Target, a HIT family protein from Bacillaceae: METCIFCEIIHKKAEAYIIYENELVCCFLDKFPINKGHVLVVPKKHYQEFSEVDGKSLNEVILISQKVAISLENLLNTDGITIMQENGIFKDVEHYHMHIIPRFKGDGFSW

Starting nanobody: EVQLVESGGGLVQAGGSLRLSCVASGIDIKNDILAWYRQPPGNERDWVATIMGDLPSYADSVKGRFTVSRDNAKNTLYLQMNSLEPEDTATYYCWDLTHDIWGQGTLVTVSS

Predicted structure:
Amino acid sequence: METCIFCEIIHKKAEAYIIYENELVCCFLDKFPINKGHVLVVPKKHYQEFSEVDGKSLNEVILISQKVAISLENLLNTDGITIMQENGIFKDVEHYHMHIIPRFKGDGFSW
Amino acid sequence: EVQLVESGGGLVQAGGSLRLSCVASGIDIKNDILAWYRQPPGNERDWVATIMGDLPSYADSVKGRFTVSRDNAKNTLYLQMNSLEPEDTATYYCWDLTHDIWGQGTLVTVSS
């Protein structure tokens, strides 16, 4: 069985800068951030697609994403926050995750 | 210069308590996301606790025994460690997410 890097992080087999963890989700800094403070909010159970995520895990991902976004806005004095997820062939990791990306004027990021 | 300096570590017998301090200088930690990590001998750093705003979170292994808090007037993050076990032996580090700064660590040794 191929090993999922996010599962390895969740089970403490790979290094990550974990900023928050509870029974359902693990939040850690993106290793290759778009901007300073780029956080990933990841359900601990391995789901590949958004449509597969059970309701409890999905609700927790959304609620924690909100808390992380608010905290980053206040702490980093952001101009905005981009909250996004990708599915299908556009994911770079086959483990469902939400991106919380601090945004600043002139940062060069666009859809 | 921006620094985080941990203190309060030492040798303690199992069942005992210690309070770790992490004093920040050169920055104001008032609204920062702050965390404690620990590195047991011969192992990698493990997450212990985070305080995000005023919301604490704990690793399962320390829940109910450890309490993270901050005193903004003293620019200091604390970790109160109760009911210590030999498995808590580690070098403890504080981390400031907002400024991405680590302290140098304080050693905690719990003897049986």

The site spans target strand residues Ile19 to Glu21 and Leu29, loop residues including Glu15 to Ile18 and Lys36, and a helical face from Lys67 to Leu75. Numbering is sequential along each chain, not by an antibody scheme. All structures and binding outcomes here are computed, not measured.

Round 1 tries S57R in the nanobody's CDR2. The starting design has no reliable pose, so Ser57 has no known partners. The substitution yields a binder predicted to grip the target less firmly. Its pose is also uncertain, leaving no contacts to explain the drop.

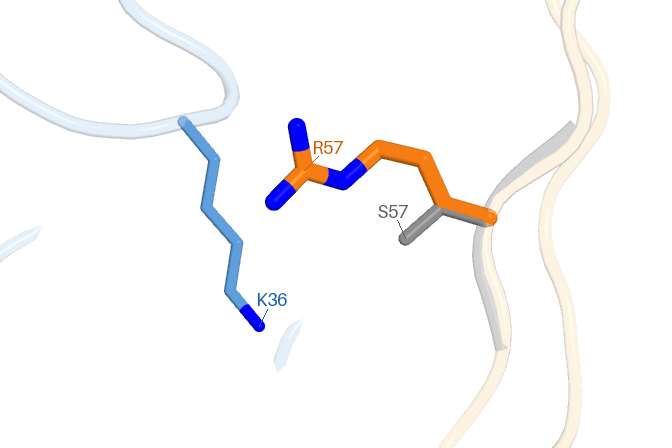
S57R near target Lys36, with the old binder laid onto the new pose (old side chain gray, new orange, target residues blue). Only one of the repeated predictions is pictured each time, with dashes for its possible hydrogen bonds; only those that persist from model to model count as bonds in the text.

Round 2 pairs T50N/L55R, two CDR2 positions without established contacts. Following these substitutions, modelled binding is weaker than the start's. No dependable pose emerges, and their effects cannot be separated.

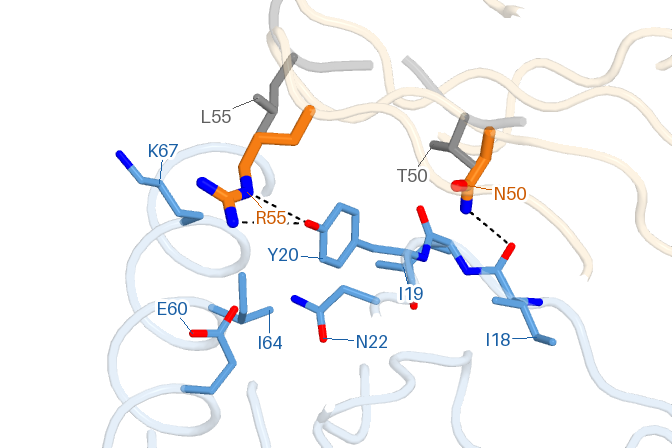
T50N/L55R with target Ile18, Ile19, Tyr20 and Lys67.

Round 3 moves to CDR3 with T98K, replacing a threonine whose partners are unknown. With lysine in place, predicted binding falls. The placement stays unresolved, as does the cause.

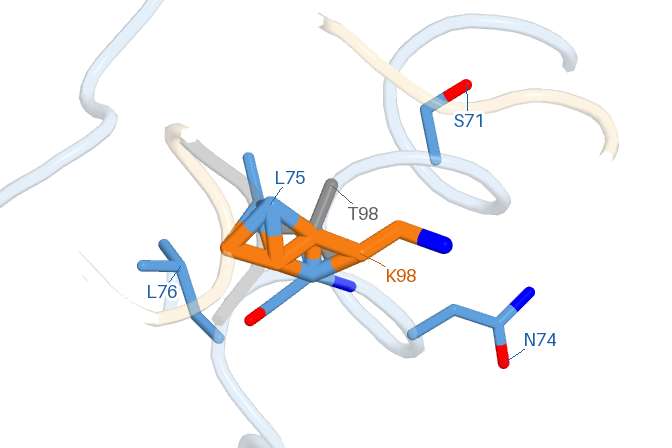
T98K near target Ser71, Asn74 and Leu75, with the old binder laid onto the new pose.

Round 4 tests S57H at the still unplaced CDR2 serine. With histidine, the binder appears in the model to bind less tightly than the start, again without a trustworthy pose.

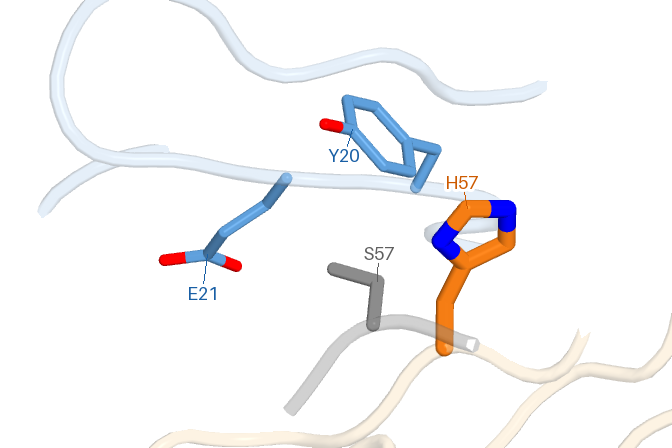
S57H beside target Tyr20 and Glu21.

Round 5 puts acids into CDR1 and CDR2 with I33D/S57D, neither old residue having defined contacts. The pair yields a predicted grip less firm than the start's. No settled interface shows why.

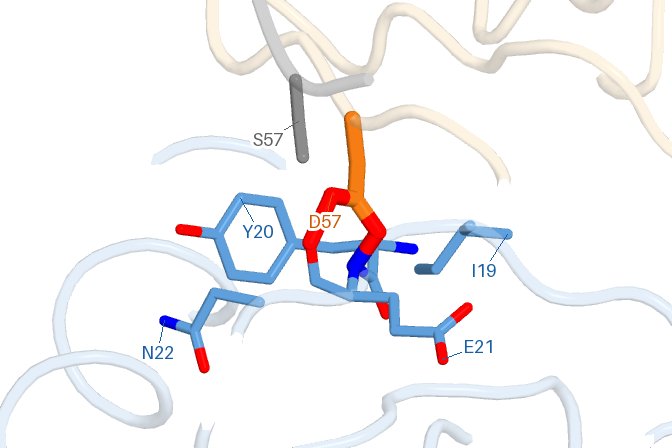
S57D with target Ile19 to Asn22.

Round 6 makes G53E/Y58F in CDR2, where Gly53 and Tyr58 have no assigned partners. Following this pair, the binder is predicted to bind far more strongly, and it becomes the current lead. A credible pose appears, with Glu53 against Ser71 of the target helix and Phe58 making no consistent contact. Replacing glycine may steady the loop while adding contact surface, but neither substitution is tested alone.

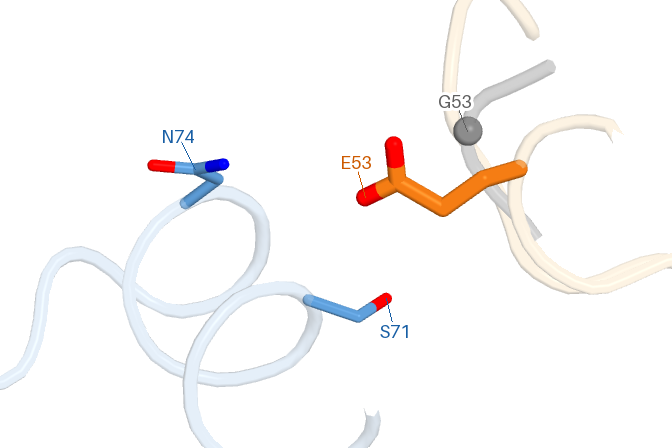
G53E beside target Ser71 and Asn74.

Round 7 tries T50S/L55P. In the current lead, Thr50 hydrogen-bonds to the backbone of target Ile18 and rests on Ile19, while Leu55 lies against target Tyr20 and Lys67. With both substitutions in place, predicted binding falls sharply, and the pose becomes unreliable. Serine keeps a hydroxyl but loses a methyl, and proline shortens the side chain and constrains the backbone. Either could be responsible.

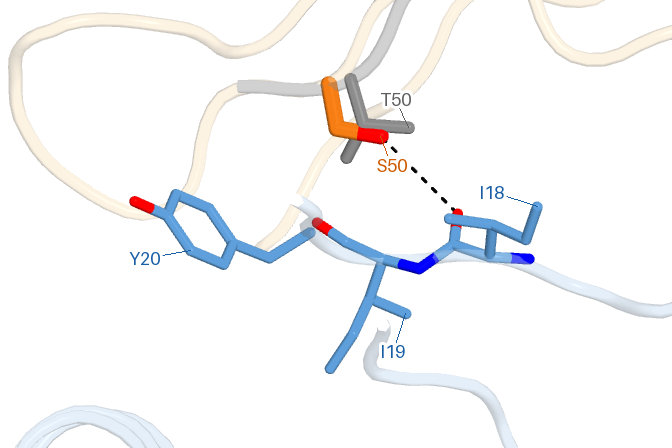
T50S with target Ile18, Ile19 and Tyr20.

Round 8 tests T50V alone, at the threonine touching target Ile18 and Ile19. With valine, the modelled binder appears to bind far less tightly than the current lead and has no clear placement. Valine matches threonine's shape but lacks its hydroxyl, which suggests that the hydrogen bond matters.

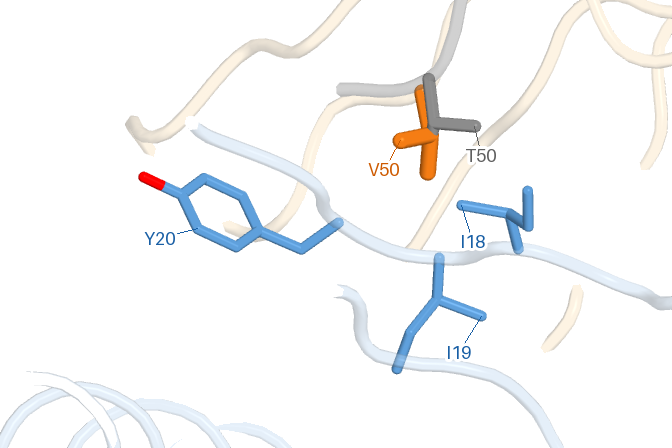
T50V with target Ile18, Ile19 and Tyr20.

Round 9 makes S57D. In the current lead, Ser57 nestles against target Tyr20 and Glu21 and hydrogen-bonds to the Glu21 backbone. The substitution yields a far looser predicted grip, with no secure pose. Aspartate is larger, cannot donate a hydrogen bond, and may be repelled by the target's glutamate.

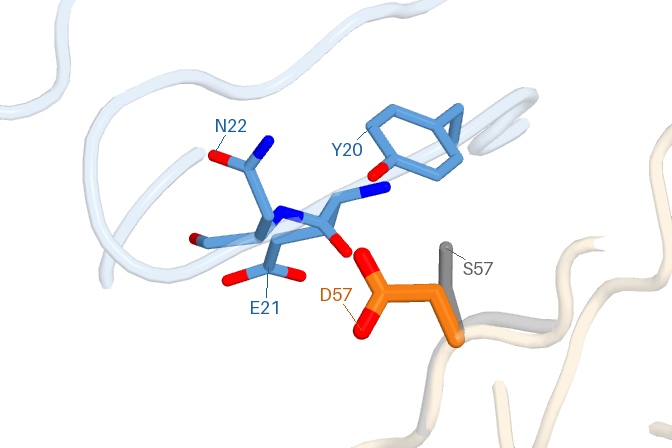
S57D near target Tyr20, Glu21 and Asn22, with the variant laid onto the earlier design's pose.

Round 10 combines L55E/S57H, replacing the leucine on target Tyr20 and Lys67 and the serine on Tyr20 and Glu21. Following these changes, computed binding is much weaker and the pose uncertain. Glutamate may suit the aromatic neighbor poorly, or histidine may crowd the strand.

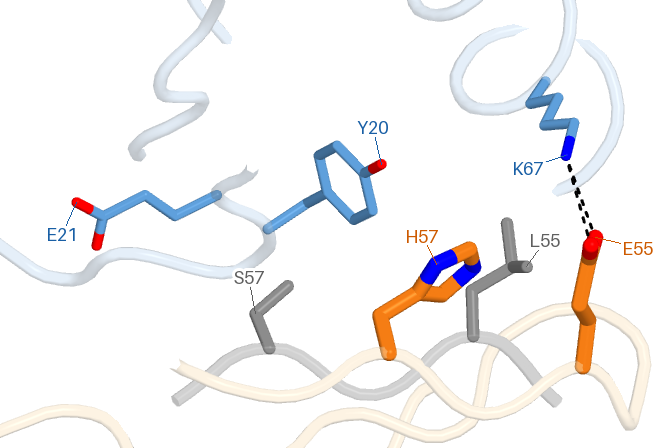
L55E/S57H with target Tyr20, Glu21 and Lys67.

Round 11 tries P56L, at a CDR2 proline that only grazes target Tyr20. With leucine in place, predicted binding falls steeply and the pose is no longer dependable. So light a contact does not explain this. Proline may instead hold its neighbors, Leu55 and Ser57, in position.

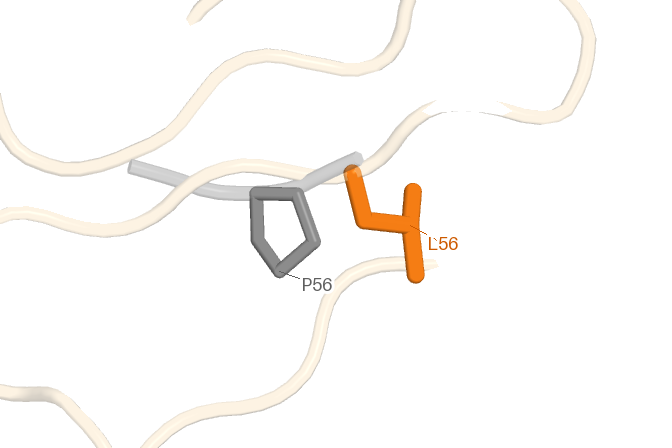
P56L, with no target residue close enough to be drawn.

Round 12 tests S57V, at the serine bonded to the backbone of target Glu21. With valine, the binder is expected to bind far less tightly, and its placement is unresolved. Valine adds no charge, so extra bulk or the missing hydroxyl is the likelier problem.

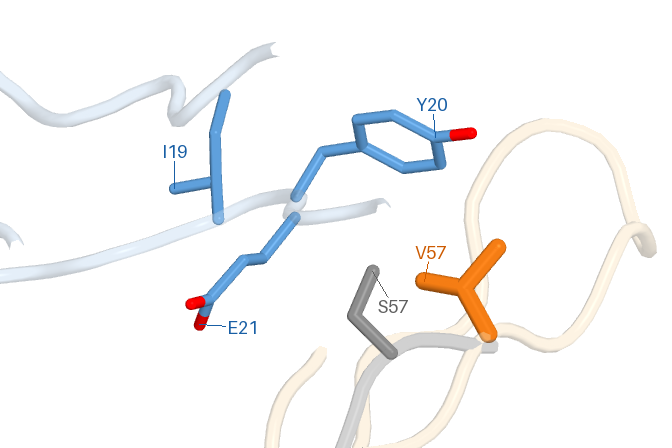
S57V with target Ile19, Tyr20 and Glu21.

Round 13 makes T50I, again at the threonine against target Ile18 and Ile19. It yields a binder predicted to grip much less firmly, without a convincing pose. As with valine, hydrophobic surface apparently cannot replace the bond to the target backbone.

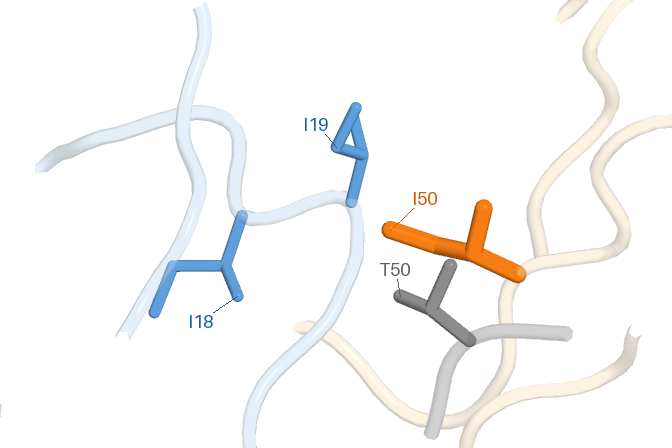
T50I beside target Ile18 and Ile19.

Round 14 tries D100E in CDR3, where Asp100 has no persistent target contact. Following this substitution, predicted binding is far stronger, and the variant becomes the current lead, retaining G53E/Y58F. Glu100 now lies against target Lys36. The extra methylene probably supplies the reach, and the opposite charges may help, although no salt bridge is modelled.

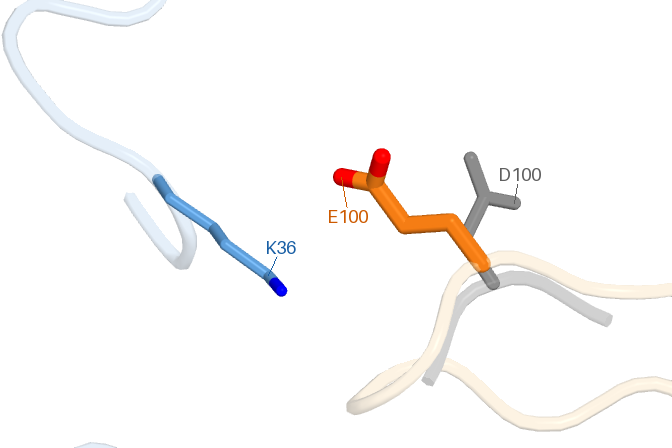
D100E beside target Lys36.

Round 15 tests S57N, with Ser57 still touching target Tyr20 and Glu21. With asparagine in place, predicted binding drops far below the current lead's, and no reliable pose remains. Asparagine can donate hydrogen bonds, so polarity alone seems insufficient. Every replacement tried here is larger than serine, which points to a tight space.

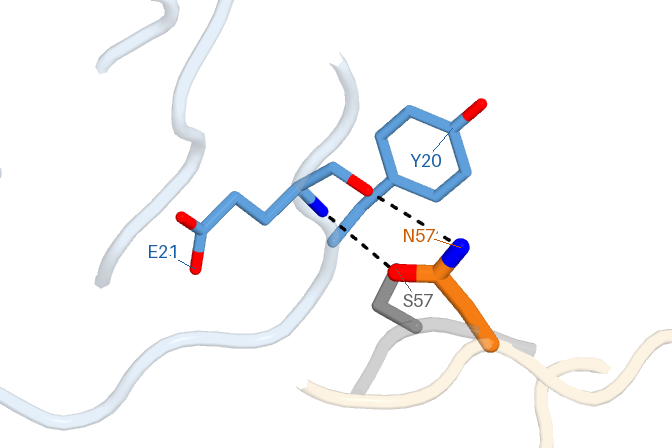
S57N beside target Tyr20 and Glu21.

Round 16 makes T98R in CDR3, where the backbone of Thr98 hydrogen-bonds to target Lys36. With arginine, the binder appears in the model to bind more tightly, and it becomes the current lead. Arg98 keeps that bond, leans on target Leu75 and hydrogen-bonds to its backbone. The binder also gains contacts from Asn31 to target Asn74, Met52 to Lys67, and Leu97 to Leu75. Arginine's long chain and hydrogen-bonding tip plausibly draw the binder toward the helix. Lysine lowered predicted binding in round 3, but in a design without a settled pose, so the comparison is loose.

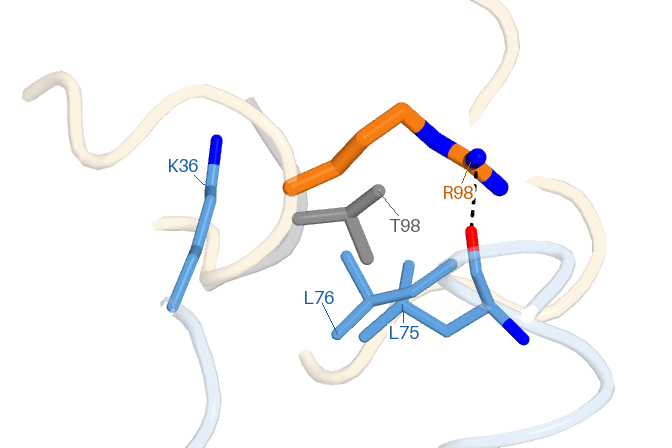
T98R with target Lys36, Leu75 and Leu76.

The best design overall carries G53E/Y58F/T98R/D100E. It has a confidently modelled interface and is predicted to bind far more strongly than the start.

Final nanobody: EVQLVESGGGLVQAGGSLRLSCVASGIDIKNDILAWYRQPPGNERDWVATIMEDLPSFADSVKGRFTVSRDNAKNTLYLQMNSLEPEDTATYYCWDLRHEIWGQGTLVTVSS

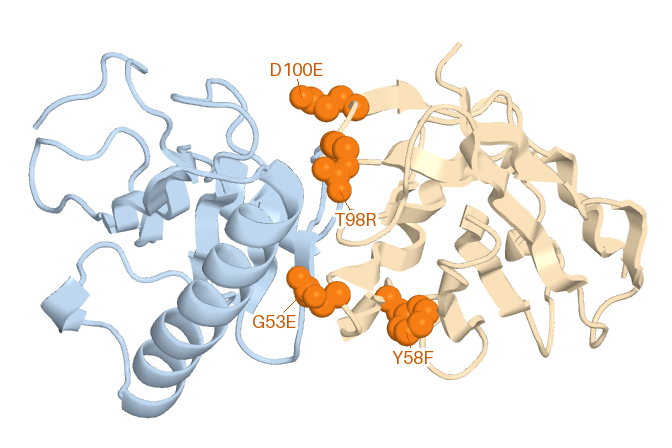
The final complex, target pale blue and binder pale orange, with side chains that differ from the start as orange spheres.

Along the target's Ile18 to Glu21 stretch, the predictions favor small hydroxyl side chains that bond to the backbone: threonine at binder position 50 and serine at 57, with Leu55 covering target Tyr20 and Pro56 retained. At the helix, they favor long polar side chains, with Glu53 (introduced together with Phe58) reaching target Ser71 and Asn74, and Arg98 reaching Leu75. The binder's Ile33, Met52 and Leu97 add hydrophobic packing there. Beside target Lys36, glutamate is preferred to aspartate at position 100.

Other modelled contacts go untested. Binder Tyr37 bonds to the backbone of target Ala16 and Ile18, Arg45 forms a salt bridge with Glu15, Trp47 lies on Lys12, Ile18 and Glu21, and Trp95 and Trp102 cover Tyr17. Also untested are the like-charge pairings of binder Glu44 with target Glu15 and binder Asp60 with target Glu21.

The predictions argue against purely hydrophobic residues at binder position 50, anything bulkier than serine at 57, and leucine in place of Pro56.